# Editing a minibinder against a DUF3168 protein from Arthrobacter

Our starting design is a 69-residue minibinder that lays its first helix and first strand against a DUF3168 domain-containing protein from an unclassified Arthrobacter.

The target sequence: MSAQDTLLAMVKAAIPSVTVYDGIITDKEDSLPARYAVLYAPPGLAVAGDVGVTATGRHYDWSITFVAAAPDVHNAAELRWQVQWAQQRVRDYLTARKLTVGGQKIEHVHAELPGRDEQIPARVVLYASDKYRALT

The starting binder: GRRFVFVFDNGSLSDTELAAAIADAKDFARDYAARFASAGDEITLRITYRDENGNPVEIDIPVPVNVVQ

The two are predicted to dock like this:
């Protein structure tokens, strides 16, 4: 299992009520969930033999973008909270864990404040990205 | 009071994954209600997914709104 596969599984486990995409949103625009996240991770480390991801002594950095949408602007402050709720759930889950056996706990580097994506006029959409790091 | 429907769209879910998704959606709703809900508000969780046979499923779960007296 690659580092990317491991991360995807961890993020899905942290927020099982939220759709998590692996780098590319695979649903049609008109069927996008009200809440979703996108994992942007570089290609994972190759796994030798049948053993899972092992410590390599390298930095591995990734980001996660969290999105929440509503049909109108009356929920903007509550919608911002929905983005922040997901950010915190994933942060709590990942920072309690390691990416590799023998590595260090995953580090939360940065969380953006939620902002509005005004290029989607049919929906109020807020999003924010978090950056993470692991010494693998 | 306001009526809230929170839609949680999923792909295919096993029974175990569905249980986890429901539990997480309930956590979301309780946290939301504690922060934003008022007396008279109604919250419904709408969970959509595909079952093991590929059939679309939609579940509505009401969430009690408890407010400080």
């Amino acid at each position: 299992m690659s580092a990317q596969d491991t991360l995807l599984a961890m993020v899905k486990a942290a927020i099982p009520s939220v759709t998590v995409y692996d780098g590319i949103i695979t649903d049609k625009e008109d069927s996008l969930p009200a809440r979703y996240a996108v994992l942007y991770a570089p290609p994972g480390l190759a796994v030798a033999g049948d053993v899972g991801v092992t410590a390599t002594g390298r930095h591995y950095d990734w980001s996660i973008t969290f999105v929440a949408a509503a049909p109108d602007v009356h929920n903007a402050a509550e919608l911002r909270w929905q983005v922040q709720w997901a950010q915190q759930r994933v942060r709590d889950y990942l920072t309690a864990r390691k990416l590799t056996v023998g590595g260090q706990k995953i580090e939360h580097v940065h969380a953006e404040l939620p902002g509005r994506d005004e290029q989607i006029p049919a929906r109020v959409v807020l999003y924010a990205s978090d950056k993470y790091r692991a010494l693998t | 009071g306001r009526r809230f429907v929170f839609v949680f769209d999923n792909g295919s879910l096993s029974d175990t994954e569905l249980a986890a998704a429901i539990a997480d959606a309930k956590d979301f709703a309780r946290d939301y209600a504690a922060r934003f809900a008022s007396a008279g508000d109604e919250i419904t969780l709408r969970i959509t997914y595909r079952d093991e046979n590929g059939n679309p499923v939609e579940i509505d779960i009401p969430v009690p709104v408890n407010v400080v007296q």

Along the binder's helix, Phe28, Asp31, Tyr32, Arg35 and Phe36 surround the target's Trp81, while Asp24 and Asp27 pair with its Arg89. Asp24 also meets the target loop from Ile15 to Ser17. The binder's strand makes backbone hydrogen bonds to the target's Thr19 and Arg35. Both chains have an Arg35, so we will keep them apart.

Every structure and binding outcome here is computed, and none is measured. Each design is compared with the best so far, which we call the working design.

## D31I

Basically, D31I pushes predicted binding downward. Asp31, on the binder's helix, touches the target's Trp81 and Trp85 and hydrogen-bonds to the latter. Isoleucine keeps only the Trp81 contact. It cannot accept a hydrogen bond, which probably explains the decline, and we keep aspartate.

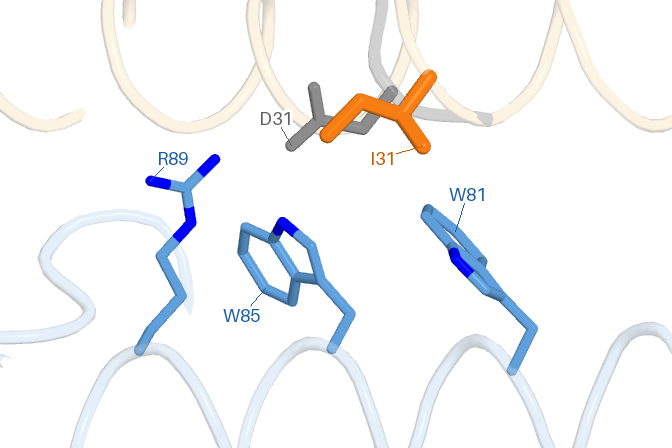
D31I beside the target's Trp81, Trp85 and Arg89, with the old side chain gray, the new one orange and target residues blue. Throughout, dashed lines are the polar contacts of just the one model drawn; a bond that most other predictions lack is treated as absent in the text.

## N10M+A33G

With N10M+A33G introduced, the predicted affinity rises. Asn10, in a binder loop, only grazes the target, whereas methionine settles against the target's Ser17. Helix position 33 makes no lasting contact before or after. Elsewhere, the binder's Ala21 reaches the target's Pro16, while Asp9 lets go of Thr19 and Pro33. Better packing may explain the gain, but we cannot credit either edit alone. Both enter the working design.

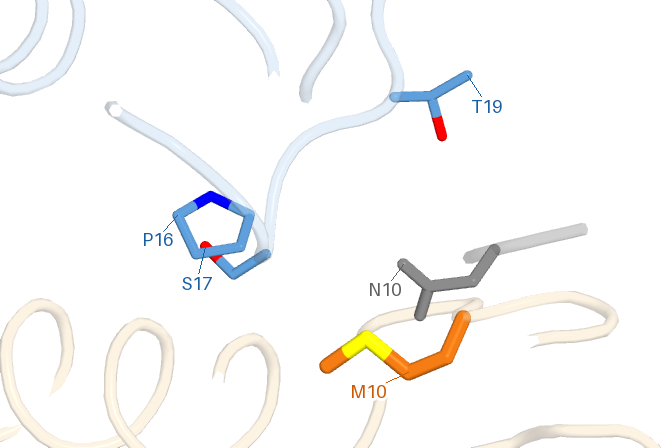
N10M with the target's Pro16, Ser17 and Thr19.

## A25V

The A25V variant, modelled with the target, is seemingly a much weaker binder. On the binder's helix, Ala25 just brushes the target's Ser17, and valine presses against it. The binder's Asp9 regains its bond to Thr19, but Phe28 loses the target's Arg35. A branched side chain may crowd this spot and shift its neighbours, so alanine stays.

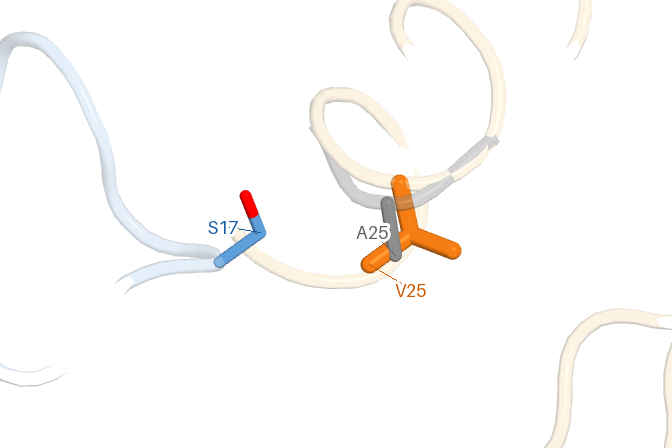
A25V next to the target's Ser17.

## D24Q

Now we change the binder's helix with D24Q, and predicted binding is about the same. Glutamine keeps aspartate's hydrogen bonds to the target's Ser17, adds one to the Ala14 backbone and touches Trp85. Being neutral, it gives up the salt bridge to Arg89, which also loses the binder's Asp27 and pairs with Asp31 instead. Gains and losses appear to cancel, and we keep Asp24.

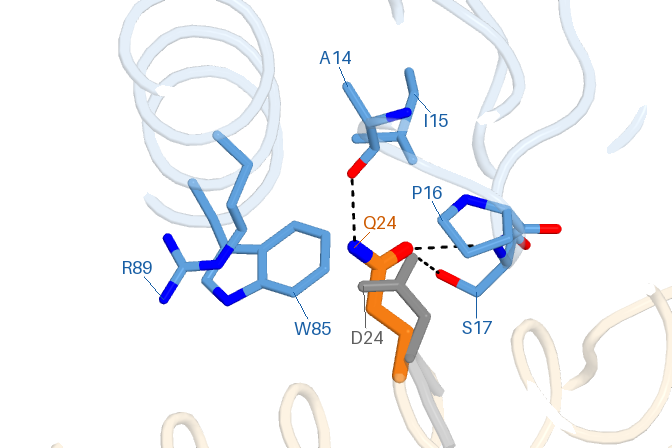
D24Q among the target's Ala14, Ile15, Pro16, Ser17, Trp85 and Arg89.

## F8A+D27F

Here F8A+D27F sharply lowers predicted binding, and no reliable complex emerges. In the working design, strand residue Phe8 rests against the target's Ser17 and Arg35, and helix residue Asp27 pairs with Arg89. The edits remove a ring and a charge together, so either could be responsible. We take neither.

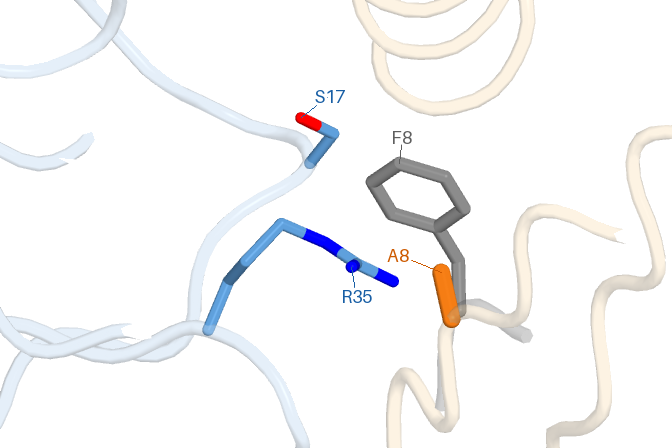
F8A, laid onto the earlier design's pose, with the target's Ser17 and Arg35.

## F8N

Basically, F8N drives predicted binding far downward. Asparagine hardly reaches the target's Ser17 and Arg35, where the ring sat. The binder's Val7 loses its backbone bond to that arginine and Ala21 leaves Pro16, although Asp9 regains Thr19. This single edit suggests that the bulk of Phe8 helps seat the strand, and we retain it.

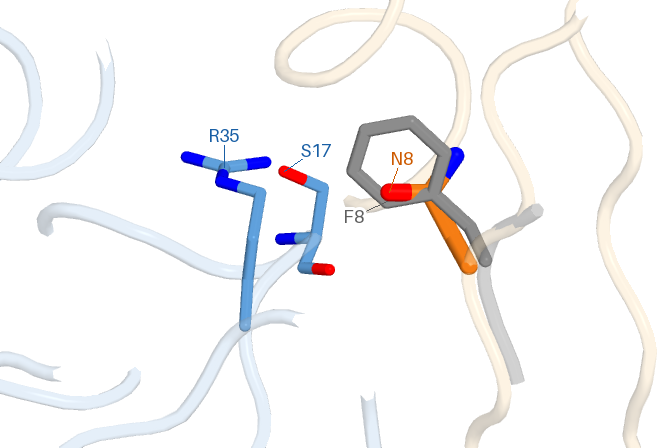
F8N beside the target's Ser17 and Arg35.

## M10L

With M10L introduced, the predicted affinity holds steady. Leucine lies against the target's Ser17 just as methionine does, so either nonpolar side chain seems to serve this binder loop. The working design keeps Met10.

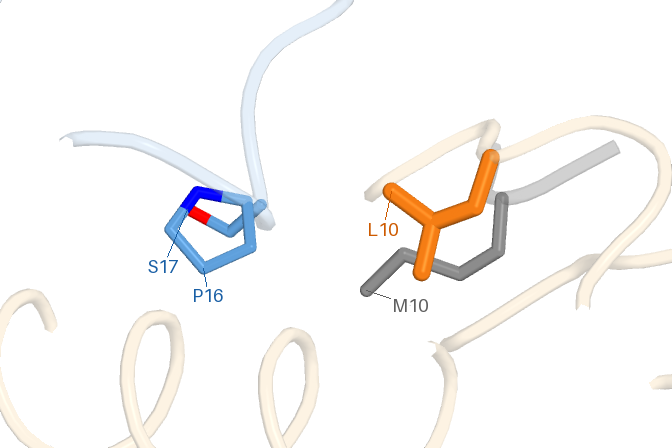
M10L near the target's Pro16 and Ser17.

## R35H

The binder's R35H variant is seemingly weaker in the modelled complex. Both side chains extend from the helix to the target's Trp81, so the contacts alone do not explain this. Arginine's length and positive charge may suit the aromatic ring better, and we keep it.

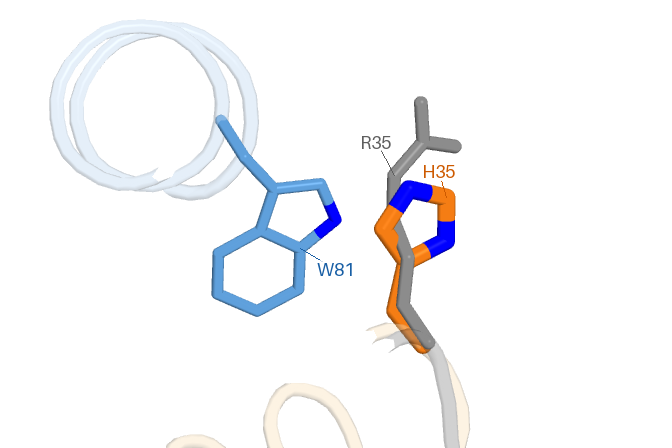
R35H against the target's Trp81.

## F36L

Next we make F36L, and the outcome for predicted binding is a steep decline. Phe36, on the binder's helix, covers the target's Glu78 and Trp81. With leucine, the binder finds no dependable placement. A smaller side chain probably cannot replace that broad, flat surface, so Phe36 remains.

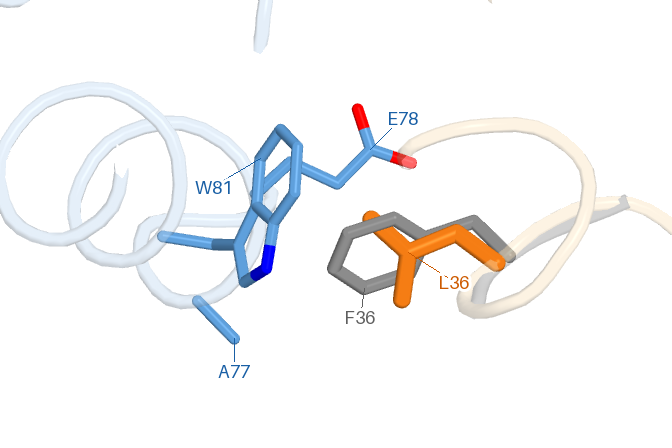
F36L, overlaid on the earlier design's pose, with the target's Ala77, Glu78 and Trp81.

## A20M+R35G

Here A20M+R35G greatly lowers predicted binding, leaving the binder's position uncertain. Both edits fall on its helix, where Ala20 began beside the target's Pro16 and Arg35 leans on Trp81. Methionine adds bulk, while glycine removes a side chain and tends to loosen helices. We cannot separate those effects, and both edits are dropped.

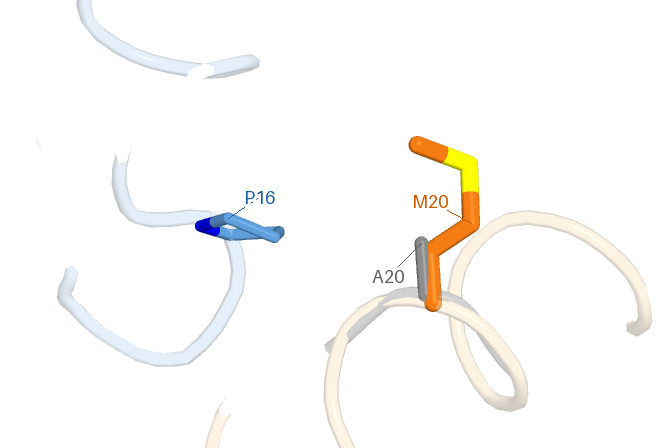
A20M beside the target's Pro16.

## F28R

Basically, F28R sends predicted binding a long way down. Phe28 sits in the middle of the binder's helical face, touching the target's Arg35, Trp81, Gln82 and Trp85. The arginine variant yields no trustworthy complex. It likely sacrifices ring packing while bringing positive charge near the target's own arginines. We keep Phe28.

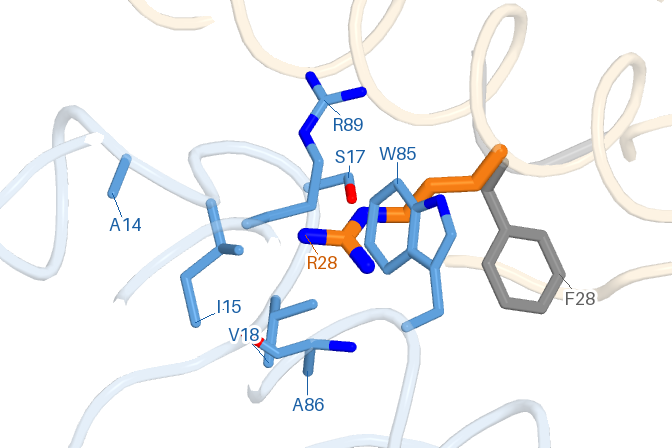
F28R, placed on the earlier design's pose, with the target's Ala14, Ile15, Ser17, Val18, Trp85, Ala86 and Arg89.

## F36Y

With F36Y introduced, the predicted affinity falls. Tyrosine still meets the target's Glu78 and Trp81, so the contacts give no clear reason. Its hydroxyl may be awkward to accommodate without a hydrogen bond to the target. Remembering leucine, we infer that this position prefers a plain aromatic ring, and phenylalanine stays.

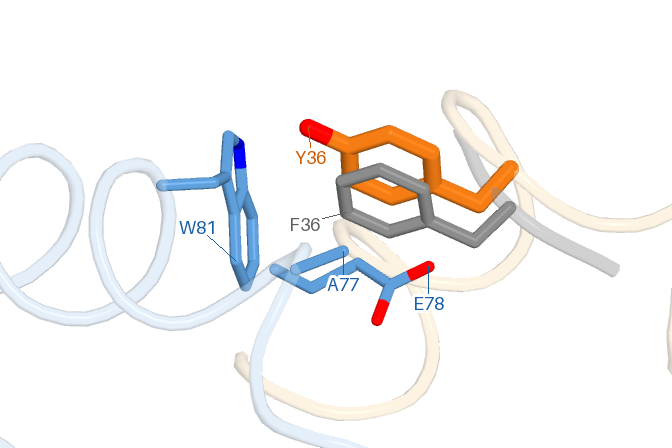
F36Y with the target's Ala77, Glu78 and Trp81.

## D24Y

Modelled with the target, the D24Y variant is seemingly a far weaker binder and has no convincing placement. Asp24 fits between the target's Ser17 loop and Arg89. Since neutral glutamine is tolerated, lost charge alone is an unlikely cause. The rigid ring is probably too large, and we leave Asp24 in place.

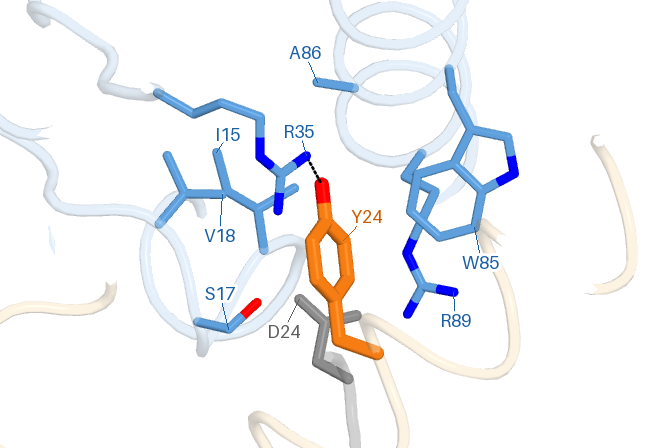
D24Y among the target's Ile15, Ser17, Val18, Arg35, Trp85, Ala86 and Arg89.

## Y32F

We now make Y32F on the binder's helix, and the predicted outcome is an improvement. Phenylalanine gives up tyrosine's hydrogen bond to the target's Glu78 but still lies against Glu78 and Trp81. The binder's Arg2 recovers the salt bridge it had with Glu78 at the start, and Phe36 reaches Ala77. Removing the hydroxyl may free the glutamate for a charged partner. Y32F joins the working design.

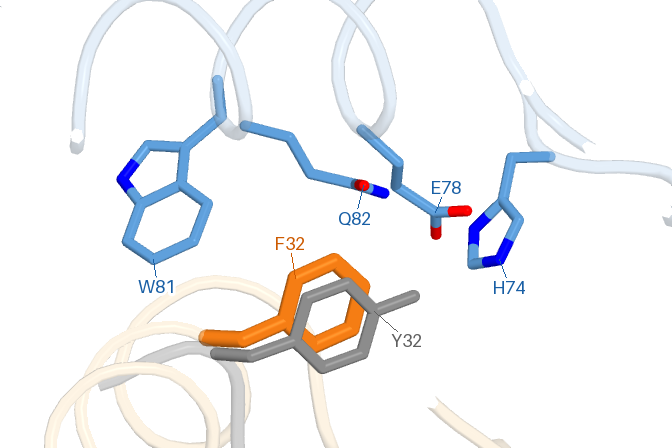
Y32F with the target's His74, Glu78, Trp81 and Gln82.

## D31E

Here D31E raises predicted binding. Glutamate keeps the contact with the target's Trp81 and the hydrogen bond to Trp85, and adds a salt bridge to Arg89. One extra carbon apparently lets the acid serve both partners, whereas isoleucine could bond with neither. We carry D31E forward.

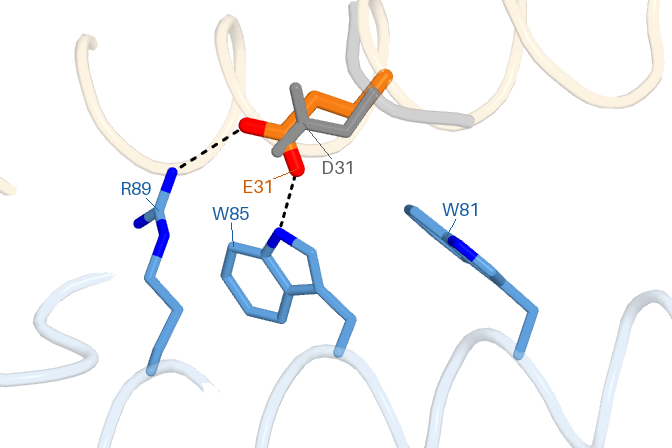
D31E with the target's Trp81, Trp85 and Arg89.

## V7P

Basically, V7P leaves predicted binding where it was. The binder's strand keeps its backbone hydrogen bond to the target's Arg35. Proline has no backbone NH to donate, so that bond presumably uses the carbonyl, which both residues offer. We stay with valine.

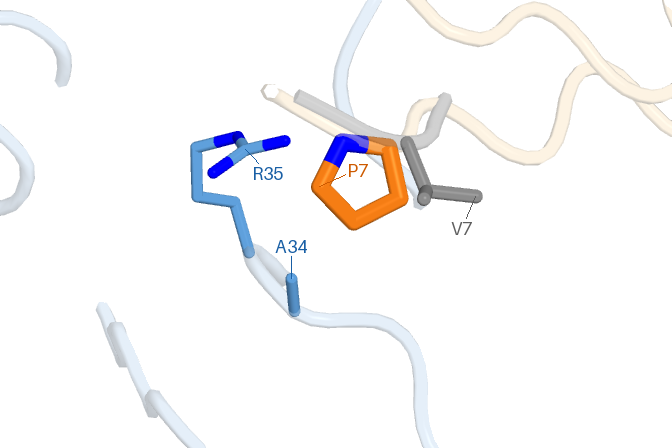
V7P beside the target's Ala34 and Arg35.

## D9T

With D9T introduced, the predicted affinity is essentially unchanged. Asp9 only skims the target's Thr19, while threonine, which suits strands, restores the backbone bond and touches Pro33. Meanwhile the binder's Ala21 leaves Pro16. This looks like an even trade, and Asp9 stays.

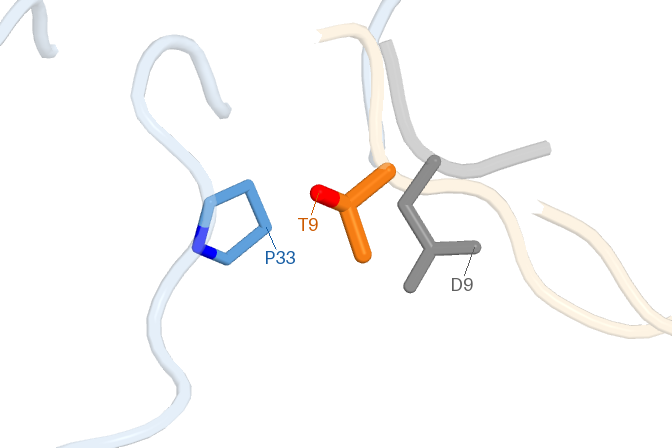
D9T near the target's Pro33.

## A21R

The A21R variant is seemingly a weaker binder when modelled with the target. From the binder's helix, arginine keeps alanine's contact with the target's Pro16 and adds a hydrogen bond to its backbone. The binder's Phe4 and Phe6 reach His74, but Met10 loses Ser17. The long side chain may shift the binder at a cost the new contacts cannot repay, so we keep alanine.

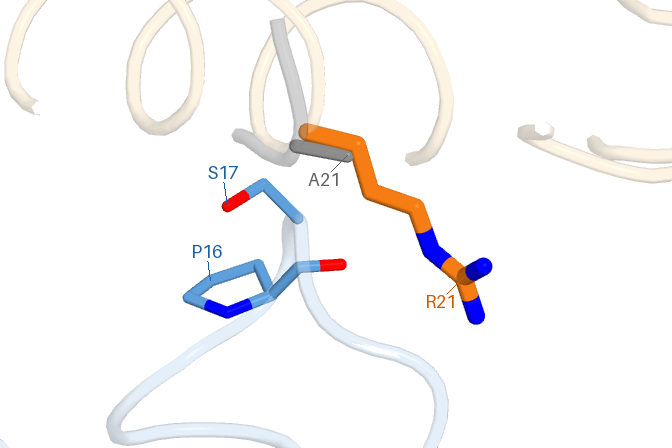
A21R with the target's Pro16 and Ser17.

## The design we end with

The best design overall carries N10M+D31E+Y32F+A33G. Its modelled interface is confident, and it is predicted to bind far better than the starting design.

Its sequence: GRRFVFVFDMGSLSDTELAAAIADAKDFAREFGARFASAGDEITLRITYRDENGNPVEIDIPVPVNVVQ

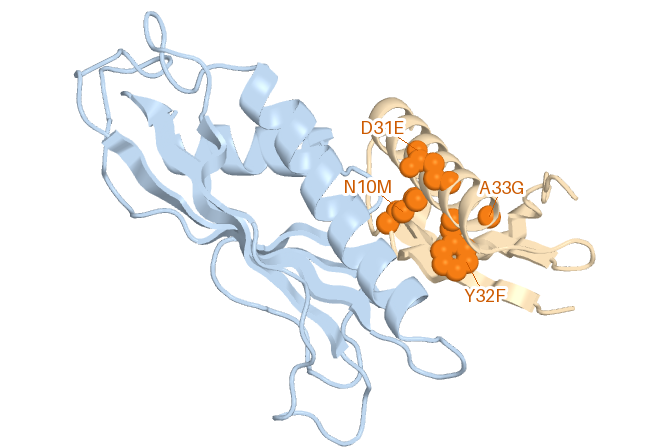
The whole final complex, with the target pale blue, the binder pale orange and side chains that differ from the start as orange spheres.

## What this target wants

The predictions favor an aromatic face around the target's Trp81: phenylalanine at binder positions 28, 32 and 36, with arginine alongside at 35. The target's Arg89 pairs with acids at binder positions 24, 27 and 31, where glutamate at 31 also bonds to Trp85. Its Glu78 pairs with the binder's Arg2.

Around the target's Pro16 and Ser17, the predictions favor the binder's Phe8, methionine or leucine at 10, alanine at 21 and 25, and aspartate or glutamine at 24. Strand positions 7 and 9 appear more forgiving.

They argue against replacing the rings at binder positions 8, 28 and 36, putting hydroxyls on those at 32 and 36, losing the acid at 31, or crowding the target loop with bulk at 21, 24 or 25. Near that loop especially, an added contact does not guarantee better predicted binding.